The target is the translationally-controlled tumor protein-like protein from Trichoplax.

Target sequence: MIIFKDIVSDNTIFTDRNLYTLVDDLYYELKGKVITEEAGEIDDAAIGNSSAGKVESAGAAVTGIDFVLQNRLVETGFSSVKDFKKYIKDYIAKIVTNIKDHNPDRVEIFKKKVNVKMAEIIKTFSDWKFFMVESMDAEALHVLVKEDGKTAIGLVWKDGVKEEKV

Starting minibinder sequence: QLDDNLEGYTKDEVERALMRQARRRFPRRYAKLAANVIKLGLMLRPKFFDTLERPKLRRYRGDPEAQRIVRDIVRVIAKWAAAQQ

Structure prediction before any mutation:
């Protein structure tokens, strides 16, 4: 089993149990679907809302994207595109630092590719939802998600995660 | 507990003011939590403040003091954000 962990927070983002492909040697594209499951089968931390103090509510159902629920990701959203730009610039800088330490030859390729993709994301900013790890670390990776009916795609920077075999 | 009289402050000024107040008012063991919640609260849309206050996260469960700190920070930021409209 392979776990993909955020290089900044060391939290699990997704695993090889999720459907994913590597795109442009730049990012993983998670392929998910909207599911409805019994609350007992999904970690409570992944639920976007809850009645506080309800420990044993019979048969409460939760609906969400499978890779979000399975990895206990939590929905967030930036107050503006300006706030997203500030966040992502700082996160990308952390990726570059990590690449310099481990694979310096990739730095220029990564910078070129990520700049093109980031411009596309910013142009379509309103189409994206944002999810982060349950630790709620302000500097951690955000998973960018587009929903289309009952399906969803997630974007996770390849260089923003490290692989662990367990 | 936190001074919420921040109308007219810029986002950066609110961040600095809250960081100073948190350092003075909260126990040192919560310094990282407080700083993190301040940054998130100023970065995220107000509709997601419930996520910050109701930590479904295991680290907040069973710690009423941490929960009070998070609520107080979110209260101040929410008041400031409302005044900006």
């Amino acid at each position: 089993m392979i776990i993909f962990k955020d290089i900044v927070s060391d939290n699990t983002i997704f695993t090889d149990r999720n459907l994913y492909t590597l795109v442009d040697d730049l990012y993983y594209e998670l392929k998910g679907k909207v599911i409805t499951e019994e609350a007992g089968e999904i970690d409570d931390a992944a639920i976007g809302n809850s009645s506080a103090g309800k420990v044993e509510s019979a048969g409460a159902a939760v609906t969400g994207i499978d890779f979000v629920l399975q990895n206990r990701l939590v929905e967030t959203g930036f107050s503006s595109v300006k706030d997203f730009k500030k966040y992502i610039k700082d996160y990308i800088a952390k990726i570059v630092t990590n690449i310099k330490d481990h694979n310096p030859d990739r730095v220029e390729i990564f910078k070129k590719k990520v700049n093109v993709k980031m411009a596309e994301i910013i142009k379509t900013f309103s189409d994206w939802k944002f999810f982060m790890v349950e630790s709620m670390d302000a500097e951690a990776l955000h998973v960018l998600v587009k929903e289309d009916g009952k399906t969803a795609i997630g974007l996770v920077w390849k260089d923003g995660v490290k692989e662990e075999k367990v | 507990q936190l001074d919420d009289n921040l109308e007219g402050y810029t986002k950066d000024e609110v961040e600095r003011a809250l960081m100073r107040q948190a350092r003075r008012r909260f126990p040192r063991r919560y310094a990282k939590l407080a700083a993190n919640v301040i940054k998130l609260g100023l970065m995220l849309r107000p509709k997601f403040f419930d996520t910050l206050e109701r930590p479904k996260l295991r680290r907040y469960r069973g710690d009423p003091e941490a929960q009070r700190i998070v609520r107080d920070i979110v209260r101040v930021i929410a008041k400031w954000a409302a005044a900006q409209q």

All structures and binding effects described here are computed predictions, not measurements.

## Trial 1: Asn36Gln/Leu40Glu

In the binder's second helix, Asn36 hydrogen-bonds to the backbone of target Met136 and Ala138, while Leu40 rests against both and Met132. Per the model, the replacements probably impair recognition severely, and the starting design remains the working design. No reliable pose emerges. Burying a carboxylate among nonpolar side chains is a plausible cost, though Gln36 may contribute.

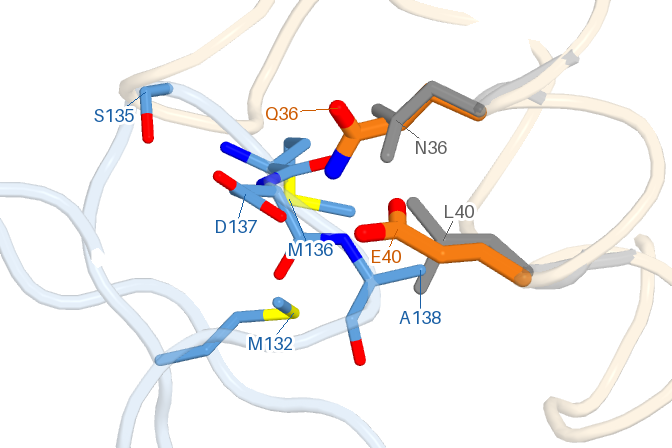
Asn36Gln/Leu40Glu overlaid on the earlier pose near target Met132, Met136 and Ala138, with old side chains gray, new ones orange and target residues blue. Here and below, any dashes link polar atoms that lie close in one sampled model; the text follows the consensus of the predictions, so the two can differ.

## Trial 2: Glu15Lys/Arg45Ala

Glu15, in the first helix, has no steady target contact. Loop residue Arg45 lies against target Phe78 and Ser79 and forms a backbone hydrogen bond with Gly77. For this binder, the pair is predicted to help binding, and it enters the working design. Ala45 keeps only the backbone bond, and Lys15 makes no lasting contact. The arginine side chain seems dispensable, but the contacts do not explain the gain.

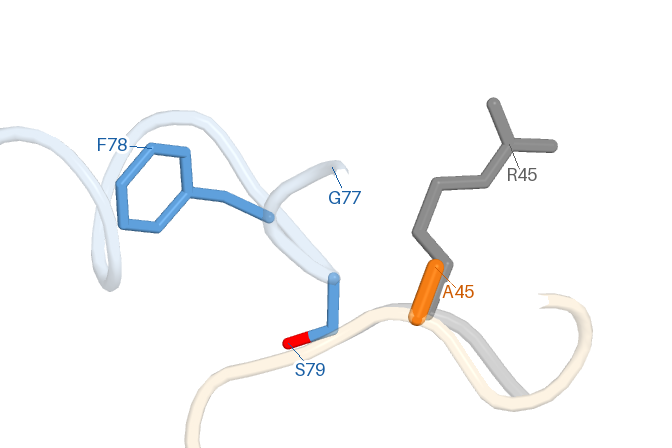
Arg45Ala beside target Gly77, Phe78 and Ser79.

## Trial 3: Leu40Asn/Met43Phe

Leu40 covers the target's Met132/Met136 patch. Met43, one turn along, touches target Phe78 and Tyr87 and bonds backbone to backbone with Ser79. Against the target, the variant is predicted to perform far worse than the working design. The model cannot place it confidently. Asparagine may be too polar for the patch, or a rigid ring may fit poorly where methionine flexes.

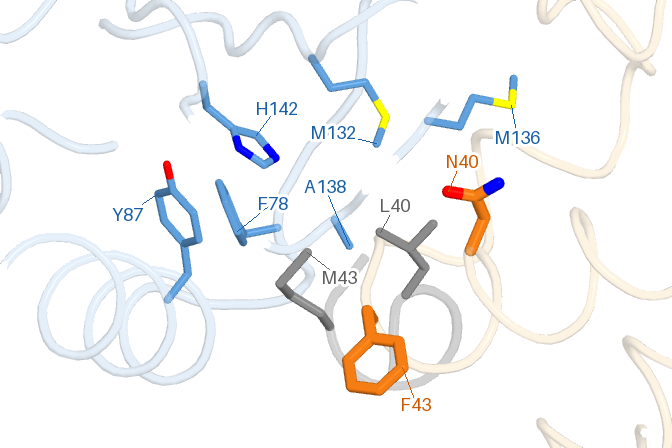
Leu40Asn/Met43Phe near target Phe78, Tyr87, Met132 and Met136.

## Trial 4: Lys56Arg/Arg59Tyr

In the third helix, Lys56 has no steady partner and Arg59 grazes target Ser135. Per the model, these replacements probably weaken recognition greatly. Tyr59 settles against target Ser135 and Met136, and Arg56 makes only glancing contacts. The pose shifts, separating Phe48 from target Glu75 and Gly77 and breaking Lys11's bond to Ser79. The contacts gained apparently do not make up for this.

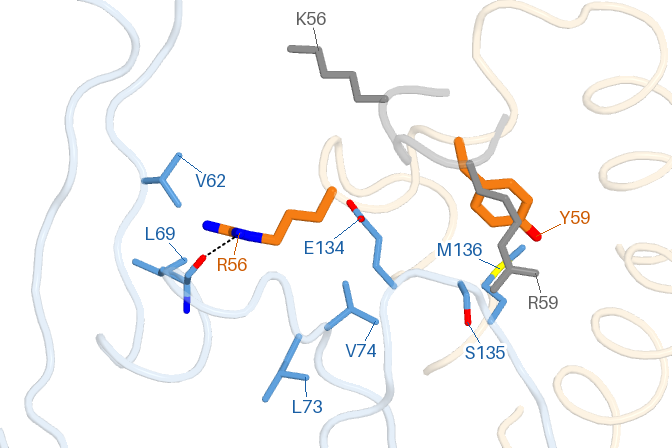
Lys56Arg/Arg59Tyr near target Glu134, Ser135 and Met136, with the old binder overlaid on the new pose.

## Trial 5: Asn36Asp/Arg59Lys

Asn36 bonds to the target backbone beside Asp137, and Arg59 brushes target Ser135. For this binder, the pair is expected to hinder binding. Asp36 loses the bond to target Met136 and brings a negative charge close to Asp137, while Lys59 has no steady contact. Repulsion and the loss of an amide donor are likely costs, despite new salt bridges elsewhere.

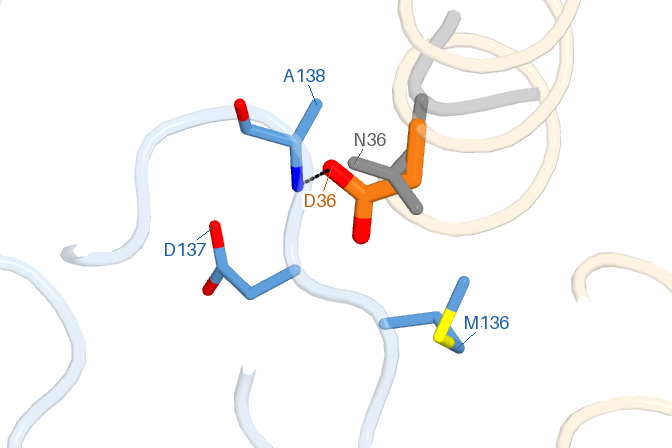
Asn36Asp beside target Met136, Asp137 and Ala138.

## Trial 6: Leu40Met/Pro55Ile

Leu40 touches target Met132, Met136 and Ala138, whereas Pro55, in the third helix, has no steady contact. Against the target, the variant is predicted to outperform the working design, and it takes over that role. Met40 keeps leucine's partners and adds target Asp137, Ile55 reaches Val74 and Met136, and the binder's Asp12 gains a salt bridge to Lys86. Fuller nonpolar coverage of Met136 probably helps, though neither replacement is tested alone.

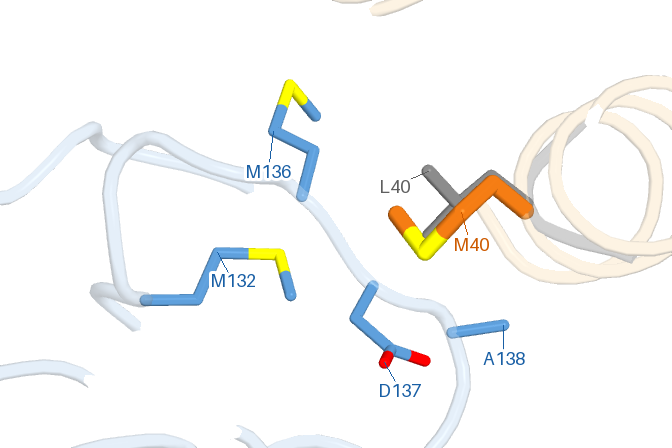
Leu40Met against target Met132, Met136, Asp137 and Ala138.

## Trial 7: Ala45Phe/Phe48Thr

Ala45 bonds to the backbone of target Gly77, and Phe48, in the third helix, lies across target Glu75, Thr76 and Gly77. Per the model, the replacements probably impair recognition sharply. Phe45 touches target Gly77 through Ser79 but lacks the backbone bond, and Thr48 reaches only Thr76. Threonine is probably too small to cover this stretch as a flat ring does.

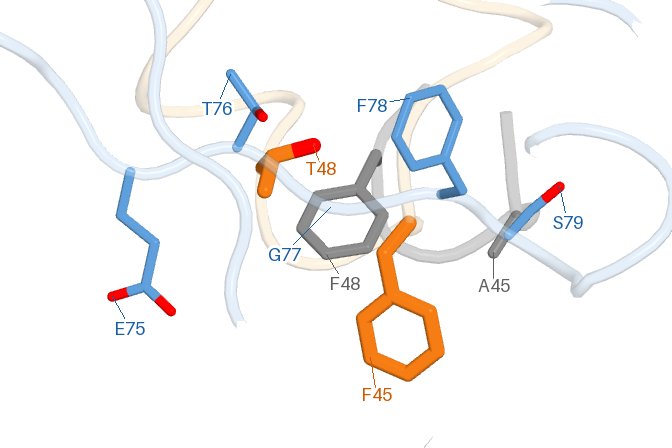
Ala45Phe/Phe48Thr along target Glu75 through Ser79.

## Trial 8: Lys39Ile/Ala45Trp

Lys39, in the second helix, touches target Ala138 and forms a salt bridge with Glu139, while Ala45 bonds to Gly77. For this binder, the pair is predicted to hinder binding greatly. Ile39 keeps the Ala138 contact but cannot pair with Glu139, and Trp45 merely skims Ser79. Met40 and Met43 also lose target Met132 and Tyr87, respectively, suggesting disruption beyond the salt bridge.

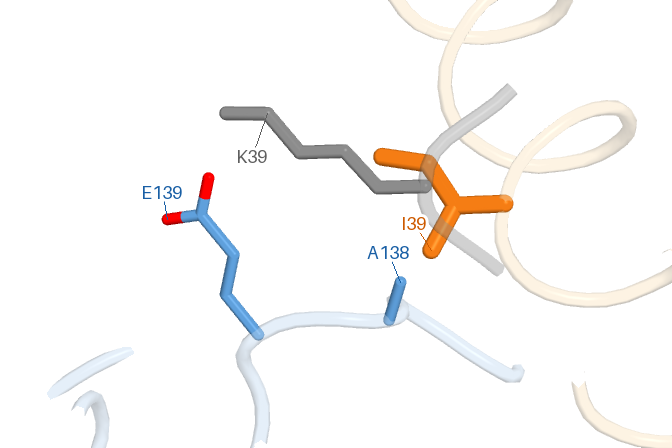
Lys39Ile beside target Ala138 and Glu139.

## Trial 9: Asp12Glu/Phe48Met

Asp12, in the first helix, pairs with target Lys86, and Phe48 spans target Glu75 through Gly77. Against the target, the variant is predicted to fall far below the working design. Glu12 loses the salt bridge despite keeping its charge, and Met48 touches only Thr76. Hydrophobicity alone may not substitute for the ring, though either loss could matter.

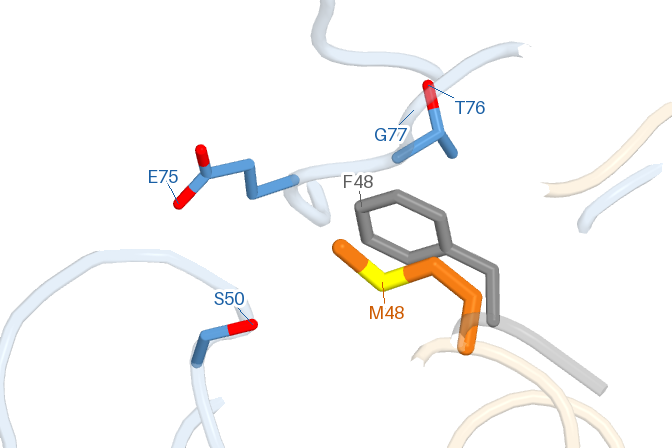
Phe48Met beside target Glu75, Thr76 and Gly77.

## Trial 10: Lys11Arg/Lys39Gln

Lys11, in the first helix, hydrogen-bonds to target Ser79 and pairs with Asp83, while Lys39 pairs with Glu139. Per the model, the replacements probably impair recognition. Arg11 preserves lysine's interactions, but Gln39 only brushes target Ala138 and Glu139. The missing charge at position 39 is the likelier cause.

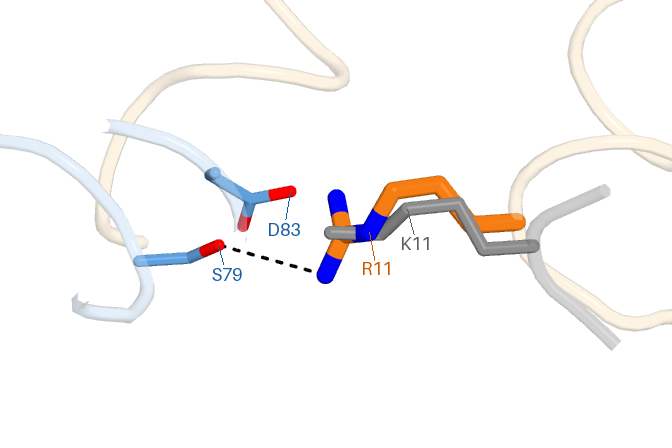
Lys11Arg beside target Ser79 and Asp83.

## Trial 11: Leu44Ala/Ala45Phe

In the binder's loop, Leu44 rests on target Thr76 and Ala45 bonds to Gly77. For this binder, the pair is predicted to be roughly binding-neutral, so the working design stands. The pose shifts: Ala44 makes only light contacts, Phe45 engages target Ser79, and Met40 reaches Thr76, while Lys11's hydrogen bond and Asp12's salt bridge disappear. Gains and losses seem to balance. Phe45 is thus tolerable here, which points toward Thr48 as the problem in trial 7.

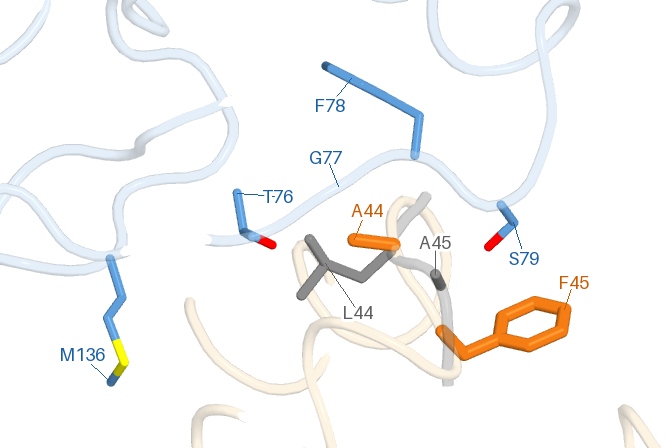
Leu44Ala/Ala45Phe along target Thr76 through Ser79.

## Trial 12: Met40Gln/Phe48Asn

Met40 covers the target's methionine patch, and Phe48 covers target Glu75 through Gly77. Against the target, the variant is expected to perform far worse than the working design. Gln40 and Asn48 hydrogen-bond to the backbone of target Met136 and Thr76, respectively, but contact with Met132, Glu75 and Gly77 is lost, as is Asp12's salt bridge. The new bonds apparently cannot repay the lost packing.

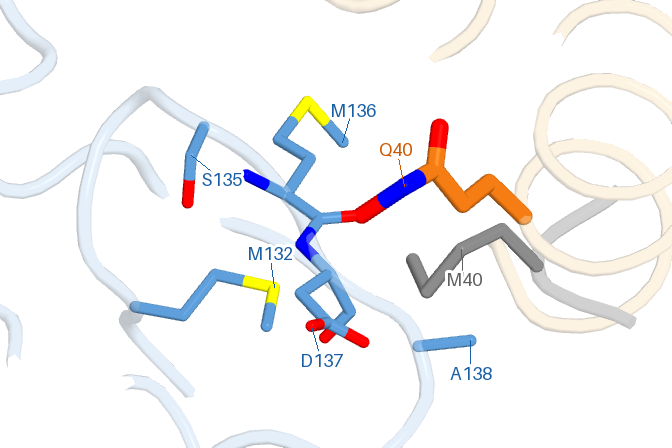
Met40Gln near target Met132, Met136 and Ala138.

## Trial 13: Lys11Ala/Leu52Ile

Lys11 engages target Ser79 and Asp83, and Leu52, in the third helix, leans on target Met136. Per the model, the replacements probably weaken recognition. Ala11 has no steady contact, and Ile52 only grazes Met136. Both the lost salt bridge and the looser fit may contribute.

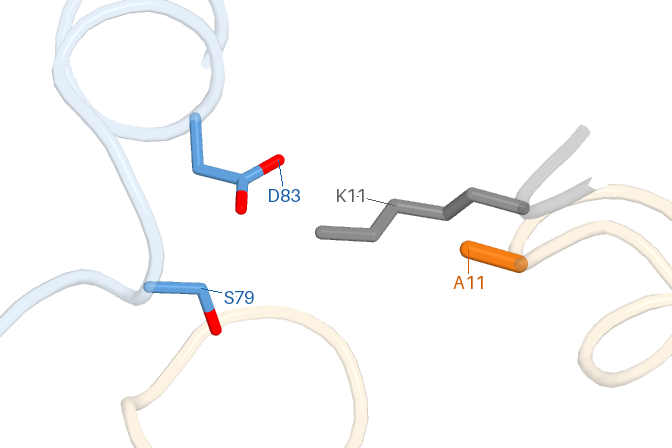
Lys11Ala near target Ser79 and Asp83.

## Trial 14: Lys11His/Leu52Val

Lys11 supplies the charge opposite target Asp83, and Leu52 contacts target Met136. For this binder, the pair is predicted to hinder binding. Val52 still meets Met136, but His11 only brushes target Asp83 and Lys86. Histidine, shorter and mostly neutral, is probably a poor substitute for lysine.

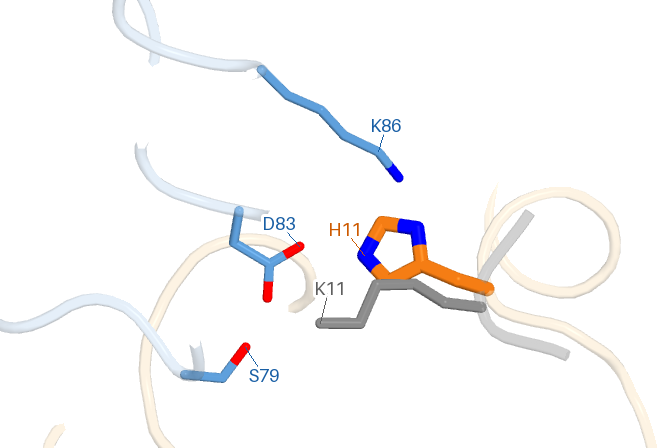
Lys11His near target Ser79, Asp83 and Lys86.

## Trial 15: Thr51Lys/Lys56Tyr

Thr51, in the third helix, lightly touches target Val74, Glu75 and Met136, and Lys56 now bonds to the backbone of target Ser135. Against the target, the variant is predicted to perform on par with the working design and is not kept. Lys51 hydrogen-bonds to target Asn49 and the Glu75 backbone, and Tyr56 to the Ser135 and Met136 backbone. These extra bonds may only offset the cost of displacing water.

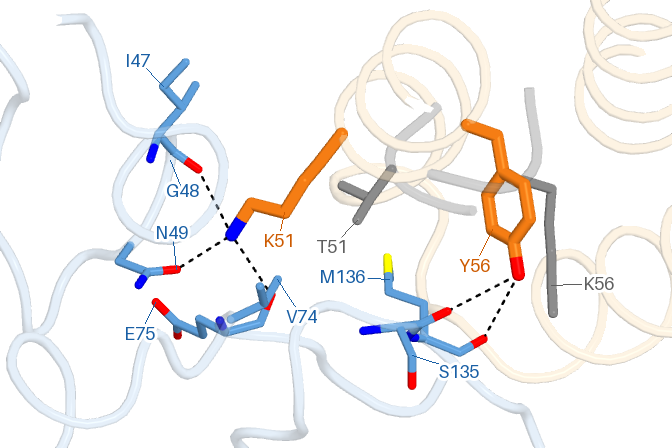
Thr51Lys/Lys56Tyr near target Asn49, Glu75, Ser135 and Met136.

## Trial 16: Lys11Ala/Leu52Ala

Lys11 bridges target Ser79 and Asp83, while Leu52 sits against target Met136. Per the model, these replacements probably impair recognition severely. Ala11 loses its partners, Ala52 scarcely reaches Met136, and Asn36 loses its bonds to the target backbone. Trial 13 differs only in having Ile52 and loses less, suggesting that bulk at position 52 supports the neighboring interface.

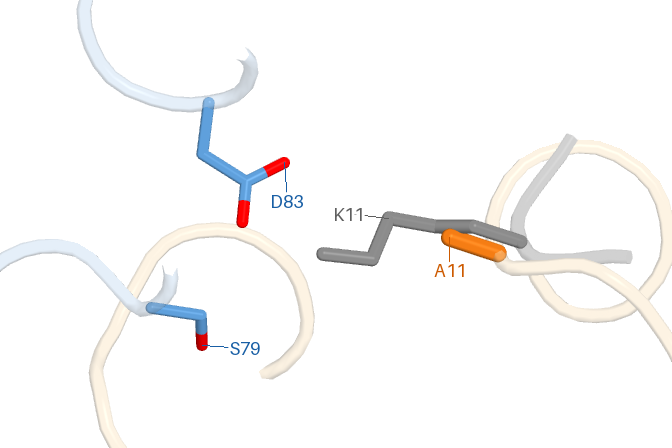
Lys11Ala opposite target Ser79 and Asp83.

## Trial 17: Leu44Asn/Phe48Lys

Leu44 and Phe48 both rest on target Thr76, with the ring extending to Glu75 and Gly77. For this binder, the pair is expected to hinder binding greatly. The model finds no dependable pose, probably because the polar side chains remove the nonpolar cover from this target loop.

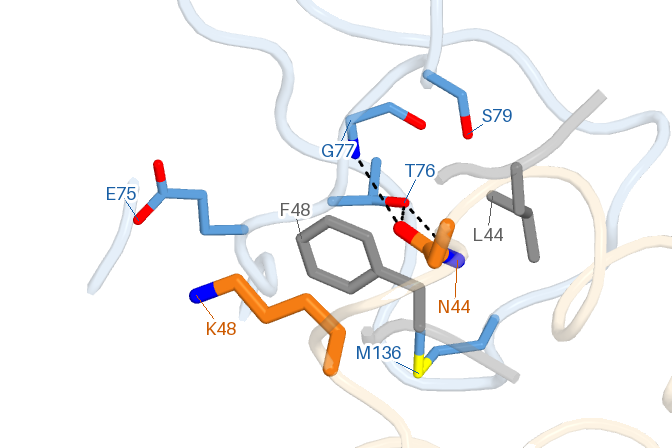
Leu44Asn/Phe48Lys near target Glu75, Thr76 and Gly77.

## What the target wants

The best design comes from trial 6 and carries Glu15Lys/Leu40Met/Arg45Ala/Pro55Ile. It is predicted to bind far better than the start, with a confidently modelled interface.

Final sequence: QLDDNLEGYTKDEVKRALMRQARRRFPRRYAKLAANVIKMGLMLAPKFFDTLERIKLRRYRGDPEAQRIVRDIVRVIAKWAAAQQ

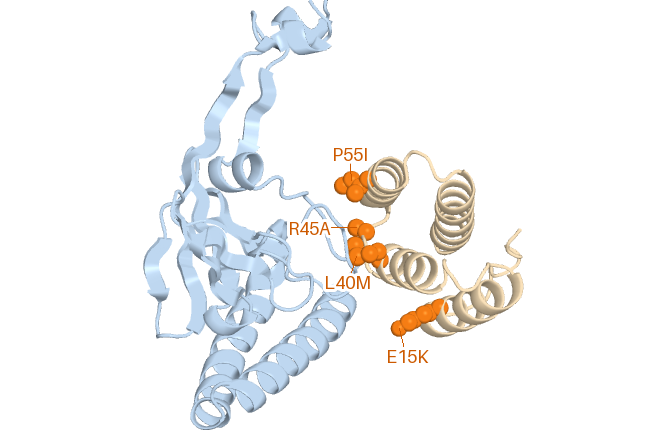
The final complex, with the target pale blue, the binder pale orange and side chains that differ from the start as orange spheres.

The predictions favor sizeable nonpolar side chains around target Met136, supplied by the binder's Met40, Leu52 and Ile55. Along target Glu75 through Ser79, they favor the ring of Phe48, with Leu44 on Thr76, Met43 against Phe78 and Tyr87, and backbone bonds from positions 43 and 45. Alanine suffices at 45.

Around this core, they favor a neutral amide at binder position 36 for the target backbone, positive charges at 11 and 39 for target Asp83 and Glu139, and aspartate at 12 for target Lys86.

Since every trial pairs replacements, individual effects remain inferences. The predictions argue against polar residues at 40, giving up the ring at 48, shrinking 52 to alanine, placing an acid beside target Asp137, and trading packing for extra hydrogen bonds.